Designing a nanobody against nicotinate-nucleotide pyrophosphorylase

The target is an archaeal nicotinate-nucleotide pyrophosphorylase (carboxylating), an enzyme of NAD biosynthesis. The site spans several loops and parts of the neighbouring helices and strands.

Target sequence: MLTKELERFIEEDMGSLPYEIVRDINARAAIVAKEDGVLSGMAEALQVFRYFSVEARALREDGQEIHSGDIVLDAEGSAGGILMAERLALNFLGRMSGIATLTAQCMKKAGKVIIAGTRKTTPGFRKFEKKAIIAGGGDPHRYSLTDAVMVKDNHIALRGLENAVKNAKKAGFTRKVEVEVESAEDALLASELGADIVMFDNMTPAEIARCISAVRKRYPHVIIEASGGITPENLSEYAAAGVDVISMGALTRDARWLDFSLEVTVLTGRG

Starting nanobody (VHH): DVQLQASGGGSVQAGGSLRLSCVASQNGVFSNQAGWYRQVPGSQRERVALISYGYILYAGSVEGRFTISRDNAKNSIYLQMNNLKPEDSAVYYCRARFRGQYWGQGTQVTVSS

Here is the predicted structure of the unmutated complex.
Amino acid sequence: MLTKELERFIEEDMGSLPYEIVRDINARAAIVAKEDGVLSGMAEALQVFRYFSVEARALREDGQEIHSGDIVLDAEGSAGGILMAERLALNFLGRMSGIATLTAQCMKKAGKVIIAGTRKTTPGFRKFEKKAIIAGGGDPHRYSLTDAVMVKDNHIALRGLENAVKNAKKAGFTRKVEVEVESAEDALLASELGADIVMFDNMTPAEIARCISAVRKRYPHVIIEASGGITPENLSEYAAAGVDVISMGALTRDARWLDFSLEVTVLTGRG
Amino acid sequence: DVQLQASGGGSVQAGGSLRLSCVASQNGVFSNQAGWYRQVPGSQRERVALISYGYILYAGSVEGRFTISRDNAKNSIYLQMNNLKPEDSAVYYCRARFRGQYWGQGTQVTVSS
Repeated sequence: MLTKELERFIEEDMGSLPYEIVRDINARAAIVAKEDGVLSGMAEALQVFRYFSVEARALREDGQEIHSGDIVLDAEGSAGGILMAERLALNFLGRMSGIATLTAQCMKKAGKVIIAGTRKTTPGFRKFEKKAIIAGGGDPHRYSLTDAVMVKDNHIALRGLENAVKNAKKAGFTRKVEVEVESAEDALLASELGADIVMFDNMTPAEIARCISAVRKRYPHVIIEASGGITPENLSEYAAAGVDVISMGALTRDARWLDFSLEVTVLTGRG
Repeated sequence: DVQLQASGGGSVQAGGSLRLSCVASQNGVFSNQAGWYRQVPGSQRERVALISYGYILYAGSVEGRFTISRDNAKNSIYLQMNNLKPEDSAVYYCRARFRGQYWGQGTQVTVSS
């Protein structure tokens, strides 16, 4: 995380002046996982403690499975510094580990199918939410509009499929072209015209399954993606349809924060 | 069935450069998520760089010095490593995720002071 990004988050949390609840007393702190999951946000939490001149050490790595009762971070420094770092550090860990944990759970249900994020992210927090998806074993998907050229239904309606794909290839000749389709015929045509990814939007698993075999037979290198209305509860059916990727806004929209606590022990004054 | 072949490692003095290459045995293997990892004996494998859909992520320790790239026509990914430091010494592994997970055998990078 860039220093200016860190400072913006710290300014939000601290306001104008820090409260001094405890004198400059040496203390030790531990961050404890309160539930099972997958860790994310450790790099960010360490930066928060370092900003306040608190020595901190990761006892678990980002992407690692963690269990209730695990100590994930150990810190030593001024009690004031630890308390100033506490909320923001826990917020990074809680939010990012929540997303990583949901992603890992979806990945287990999906088998060999990749679970991917979307651009449906918290404004200003996309970088961290994408990192959390990666920590959970998922795919970040595109970060911005410029990372891949997407041909959507409105482009097809205005220009026809052939012209829309040809224009996307010209505009994004160094980038991947993803085409949103609603039929096997359009999937095959998009593939023939050079689409890298064919995305079935808001279709049933049965509809997708009927389309996939034709595309794979003729265009085995084309990535087949399903999106729209896919949840942790129904994703297994989409995976069974034989897609390569399932993209889910739910990973960021619906992820519960993972619970962590910070436990402080005052050191007895000889330093 | 899918095989990844990493190459381009070697010995170099601190401040030098190396370019790693990884070639897949089949088309499309690098079309989704690909990356470079490194491992020092006795440590866990560390992600160095990741590329997916044009999204790129670097480890903080290599950001600004290393560049990942992908050439789908050659079924290859690369890691350009500039301003190398002794702490960059490791075995470097390429990885691909496309209808499964695949690892290269690794290529040794040694940076001397």

All structures here are computed rather than measured, as is every verdict on whether a swap helps or harms binding. Residues are numbered sequentially along each chain, not by an antibody scheme. Swaps are always made in the binder, starting from the best version so far, called the working design.

1. What does R99N do in CDR3? The predicted effect is strongly negative. Binder R99 forms a salt bridge with target D244 and hydrogen bonds to the backbone of target P220 and V222. With asparagine, the nanobody cannot be placed reliably, perhaps because a short, neutral side chain cannot replace those links.

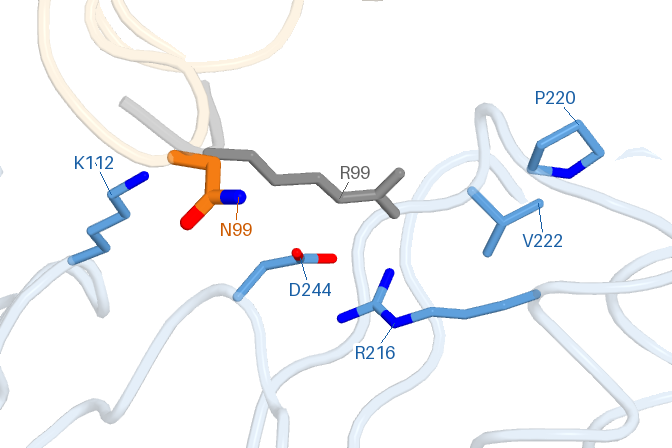
R99N, overlaid on the earlier pose, with the old side chain gray, the new one orange and target K112, R216, P220, V222 and D244 blue. The close-ups each come from a single predicted structure, whose polar contacts are dashed; the text goes by what most predictions agree on, which may be fewer bonds.

2. How do N32R in CDR1 and F98Y in CDR3 fare together? Predicted affinity is much lower. Binder N32 only grazes a largely hydrophobic patch, target I114, D139, I223 and V245, while binder F98 rests on target I223. Added charge and polarity may suit this surface poorly, but no dependable binding arrangement emerges to show it.

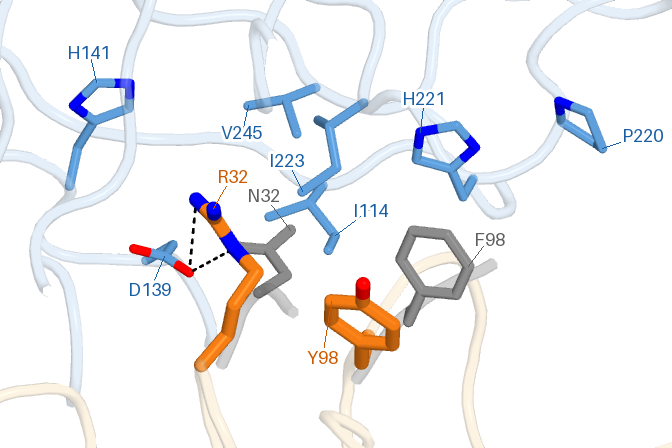
N32R and F98Y near target I114, D139, I223 and V245.

3. What comes of combining S31Y, Y53D and R99K, one in each CDR? This design is expected to be a far weaker binder. It enlarges a serine beside target K176 and I223, removes a ring lying against target H141, R142 and I197, and alters the partner of target D244. Its placement is too uncertain to single out a cause.

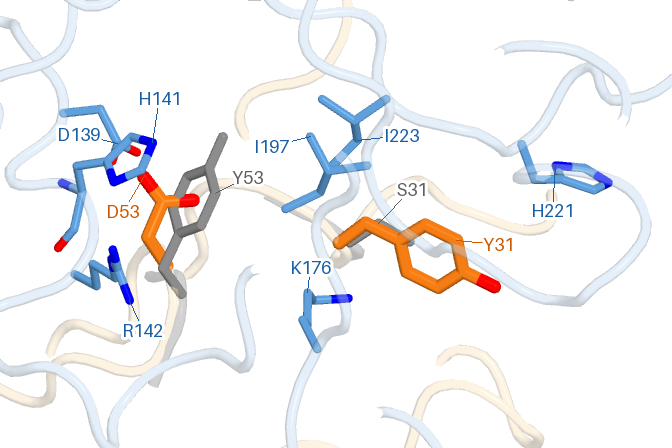
Y53D and S31Y, overlaid on the earlier pose, with target H141, R142, K176, I197 and I223.

4. What about N32F alone? The modelled interface improves. Where asparagine hardly reached, phenylalanine packs against target I114, D139, I223 and V245. Covering this mostly nonpolar patch appears to outweigh the loss of binder N27's contacts with target H221. N32F enters the working design.

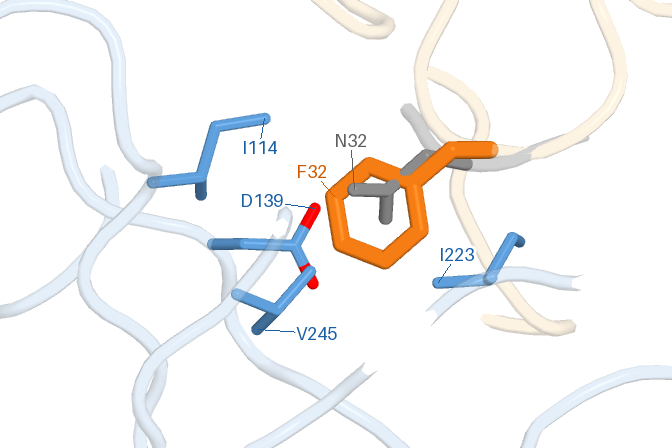
N32F among target I114, D139, I223 and V245.

5. How does binding respond to Q33R, F98I and R99D? Predicted affinity is far lower, and no trustworthy pose is found. The original residues contact target D139, I223 and D244, respectively. Aspartate at binder position 99 could turn attraction to target D244 into repulsion, although the other swaps may also contribute.

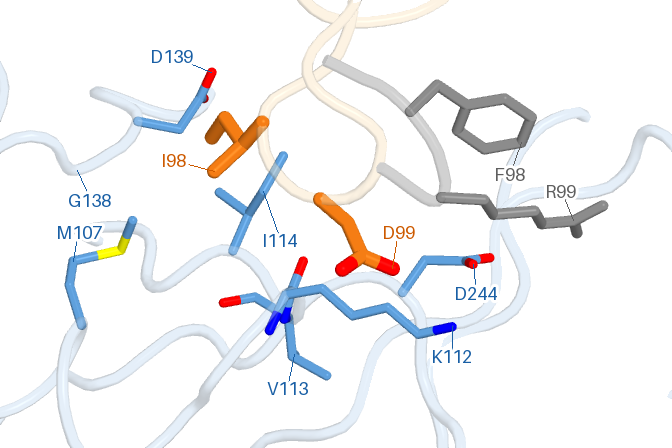
R99D and F98I, overlaid on the earlier pose, with target K112, I114, D139 and D244.

6. What happens with R97V in CDR3? The predicted effect is negative. Arginine's hydrogen bond to the backbone of target G137 gives way to valine packing on target I114. Nearby, binder R99 loses its bond to target V222 and its packing on target D244, and now leans on the like-charged target R216. The small hydrophobic gain seems insufficient compensation.

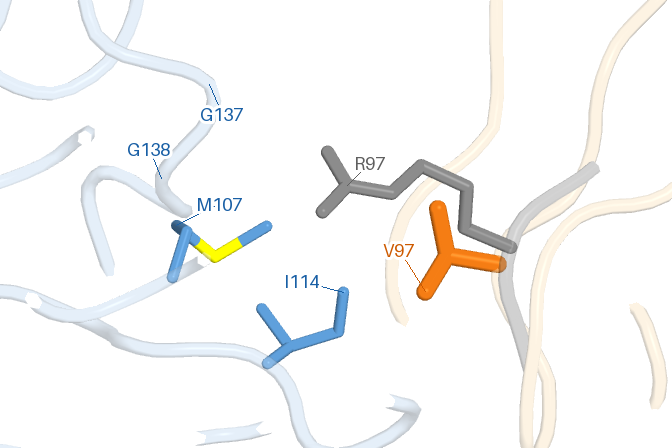
R97V with target M107, I114, G137 and G138.

7. And if Q33N is paired with R97F? This is expected to be a stronger binder. F97 gives up the bond to target G137 but spreads across target M107, K112, V113 and I114, a reach that valine lacked. Binder N33 retains a hydrogen bond to target D139 and adds packing on target I114, while binder G100 gains a backbone-to-backbone bond with target K112. The broader coverage plausibly helps, and both swaps are kept.

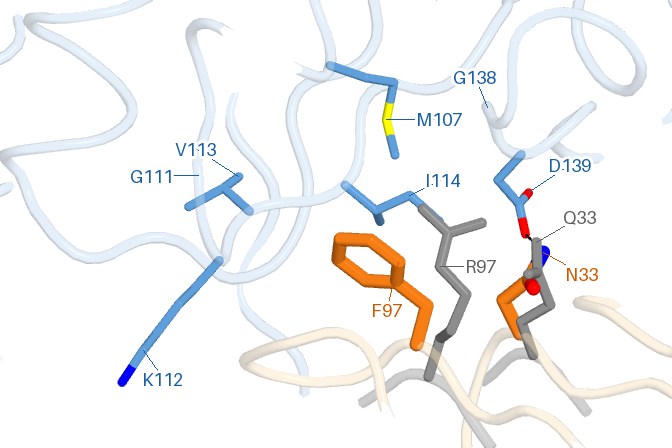
R97F and Q33N beside target M107, K112, V113, I114 and D139.

8. What is the result of Y53G and Y55V in CDR2? The modelled interface deteriorates. Binder Y53 hydrogen bonds to target H141 and E225 and packs on H141 and I197, whereas glycine scarcely meets the surface. V55 stays on target P140 but trades target Y143 for I134. Losing the tyrosines' contacts may be the cost in this setting.

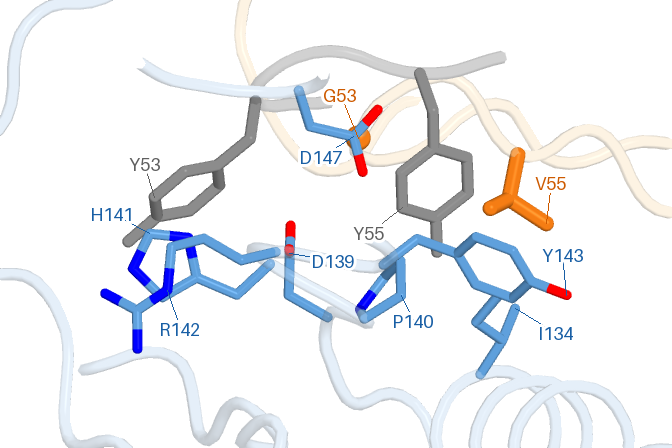
Y53G and Y55V with target I134, P140, H141 and Y143.

9. Where do Y53G, Y55I and F97Y lead? Predicted affinity is much lower. Binder I55 extends its position's contacts to target K130 and I134, but G53 again contributes little. Binder Y97 keeps target M107 and bonds to the backbone of target G111 while leaving target K112, V113 and I114. Its hydroxyl may draw the ring out of place, though that swap is not tested alone.

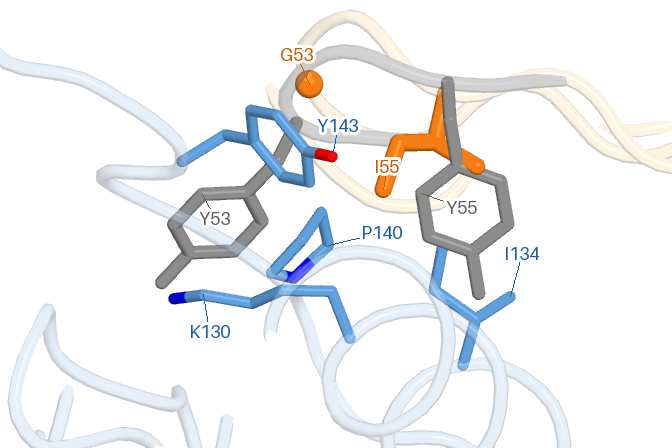
Y53G and Y55I, with the old binder overlaid on the new pose, near target K130, I134, P140 and Y143.

10. How does a design with F32Y, S52T and Y53L compare? It is expected to be a much weaker binder. Y32 preserves the ring's packing and adds a hydrogen bond to target D139. However, binder T52 exchanges serine's bond to that aspartate for contact with target P140, and binder L53 packs without tyrosine's bonds to target H141 and E225. These mixed changes do not clearly explain so large a drop.

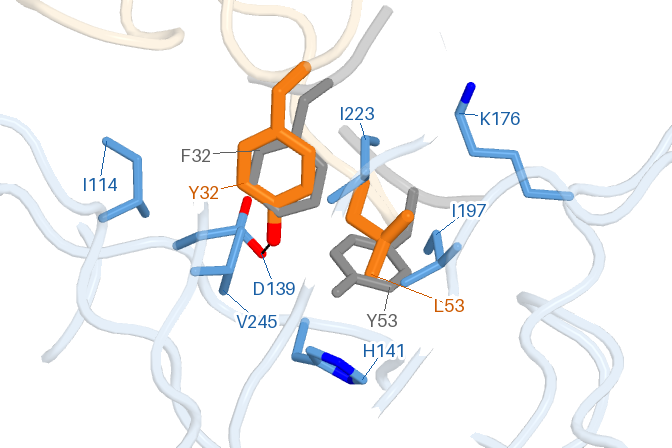
Y53L and F32Y with target I114, D139, H141, I197 and I223.

11. What do S31F and S52G bring? Their predicted effect is negative. Binder F31 lies against target K176, D196 and I223, but the backbone hydrogen bond from position 31 to target K176 disappears. Binder G52 and N33 both lack the earlier bonds to target D139. A ring among charged side chains may be a poor return for those polar links.

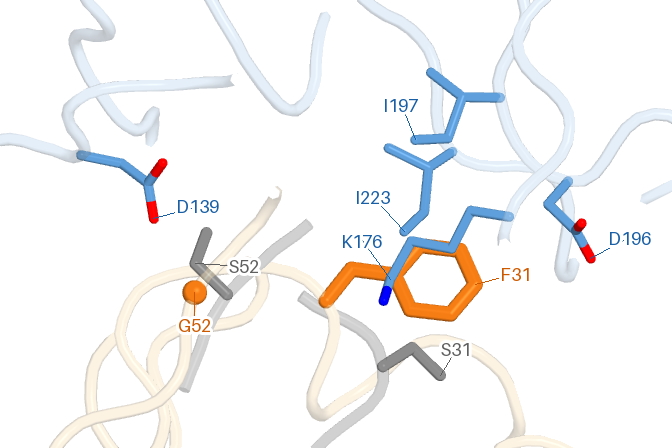
S31F and S52G near target D139, K176, D196 and I223.

12. What follows from Y53H, G54L and F97R? Predicted affinity is lower, and the nanobody shifts on the target. Binder H53 retains only packing on target H141, while binder L54 reaches target D147. The restored R97 touches target M107 and bonds to the backbone of target G111, but leaves target K112, V113 and I114. Lost aromatic contacts are a plausible cause.

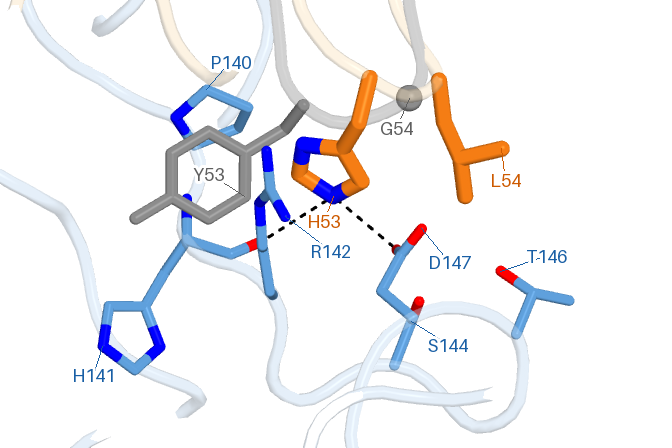
Y53H and G54L, with the old binder overlaid on the new pose, beside target P140, H141, R142 and D147.

13. What if G28N, S52G and Y55V come together? The predicted effect is positive. In CDR1, where glycine had no steady contact, N28 bonds to the backbone of target H221 and packs on target I223. Binder V55 leaves target Y143 and sits against target K130, K131 and P140. Binder G52 gives up its bond to target D139, while binder N33 rearranges to bond with the backbone of target G137 and G138. The two CDR2 swaps each appeared in a weaker design, so context seems to matter. All three join the working design.

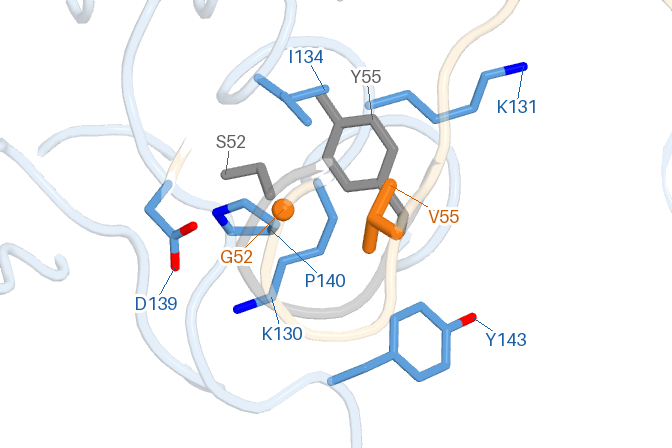
Y55V and S52G, with the old binder overlaid on the new pose, near target K130, K131, D139, P140 and Y143.

14. How do L50F in CDR2 and F98T in CDR3 affect the fit? The modelled interface deteriorates sharply. Binder F50 keeps target I134 and adds P140, but T98 cannot reproduce phenylalanine's packing on target I223 and D244. The nanobody moves, separating binder N28 from target H221 and I223, and binder F32 from target I114. Either extra bulk at 50 or lost bulk at 98 could drive the shift.

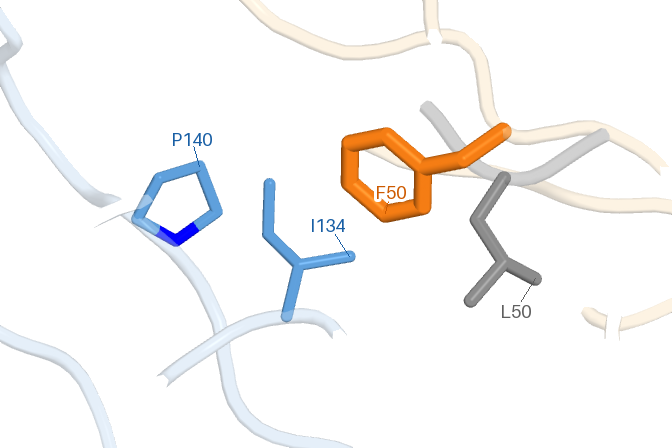
L50F beside target I134 and P140.

15. What does Y53G do alongside I56T? Predicted affinity is higher. The tyrosine, by now engaging target D139, H141, R142 and D147, gives way to a glycine that only skims the surface. Binder T56 brushes target K131, where isoleucine had no steady contact, and binder V55 gains target Y143. The contacts explain little, though a slimmer CDR2 may settle better with G52 and V55 both present. Both swaps carry forward.

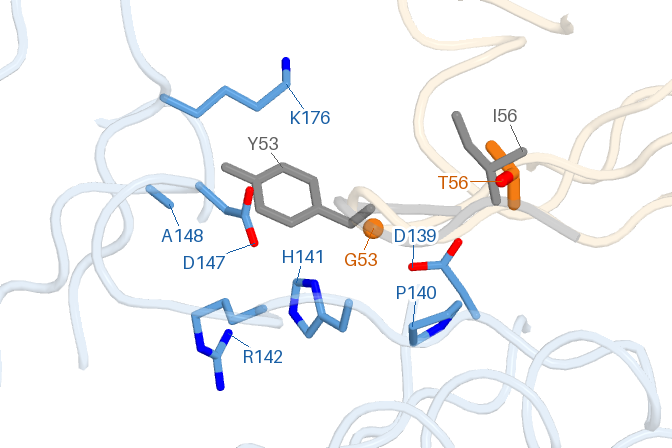
Y53G and I56T with target D139, P140, H141, R142 and D147.

16. What about the conservative pair S31T and R99K? This design is expected to be a weaker binder. T31 firms up a faint contact with target I223. Binder K99 still touches target D244 and bonds to the backbone of target P220, but the salt bridge is gone and the like charge of target R216 remains close. Arginine's shape may therefore matter as well as its charge.

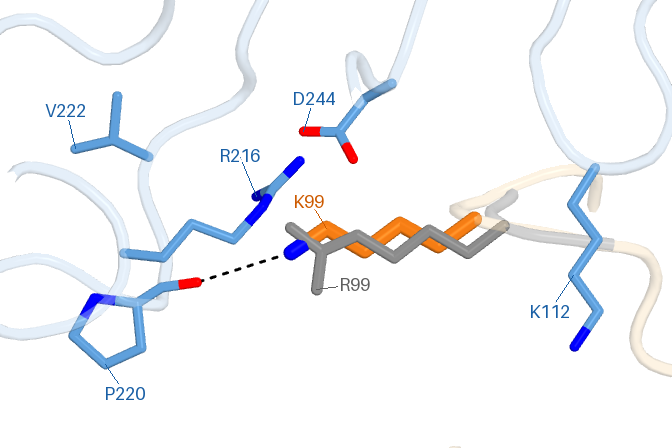
R99K among target K112, R216, P220, V222 and D244.

17. What is the effect of L57N, F97Y and G100N? Predicted affinity is far lower. Binder N57 largely loses leucine's hydrophobic contact with target I134 and A135. Binder Y97 bonds to the backbone of target G111 but leaves target M107 and V113, and binder N100 lacks glycine's backbone bond to target K112. A new salt bridge from binder framework R47 to target E61 apparently cannot offset these losses.

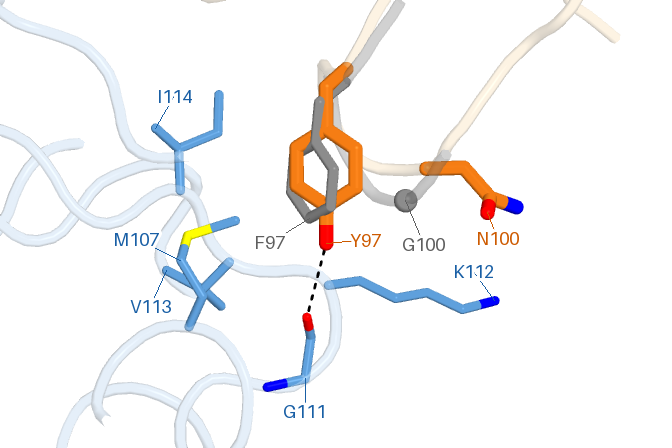
F97Y and G100N with target M107, G111, K112, V113 and I114.

The best overall is design 15, which carries G28N, N32F, Q33N, S52G, Y53G, Y55V, I56T and R97F. Its interface is modelled with confidence, and its predicted affinity is far higher than that of the starting nanobody.

Final sequence: DVQLQASGGGSVQAGGSLRLSCVASQNNVFSFNAGWYRQVPGSQRERVALIGGGVTLYAGSVEGRFTISRDNAKNSIYLQMNNLKPEDSAVYYCRAFFRGQYWGQGTQVTVSS

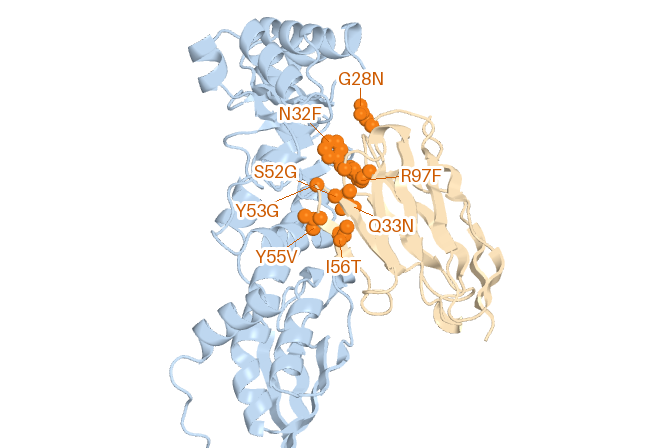
The final complex, with the target pale blue, the binder pale orange and the side chains that differ from the start as orange spheres.

What, then, does this target want from a binder? The predictions favor phenylalanines over its nonpolar surface: binder F32 on target I114, I223 and V245, binder F97 on target M107 and K112 to I114, and binder F98 on target I223. Of these, only F32 has its benefit isolated by a single swap. They also favor arginine at binder position 99, paired with target D244, and glycine at 100, whose backbone bonds to target K112.

Around that core, the favored design uses asparagines at 28 and 33 to bond with the target's backbone, and leucines at 50 and 57 to cover target I134. Small CDR2 residues (G52, G53, V55 and T56) suit the region around target P140 in combination, but the first three also appear in designs predicted to be weaker, so they are no general recipe.

The predictions argue against replacing binder R99 or putting valine at 97. With less certainty, because the swaps came in groups, they also disfavor tyrosine or arginine at 32 and 97, any tested replacement of F98, larger residues at 31, and asparagine at 57 or 100.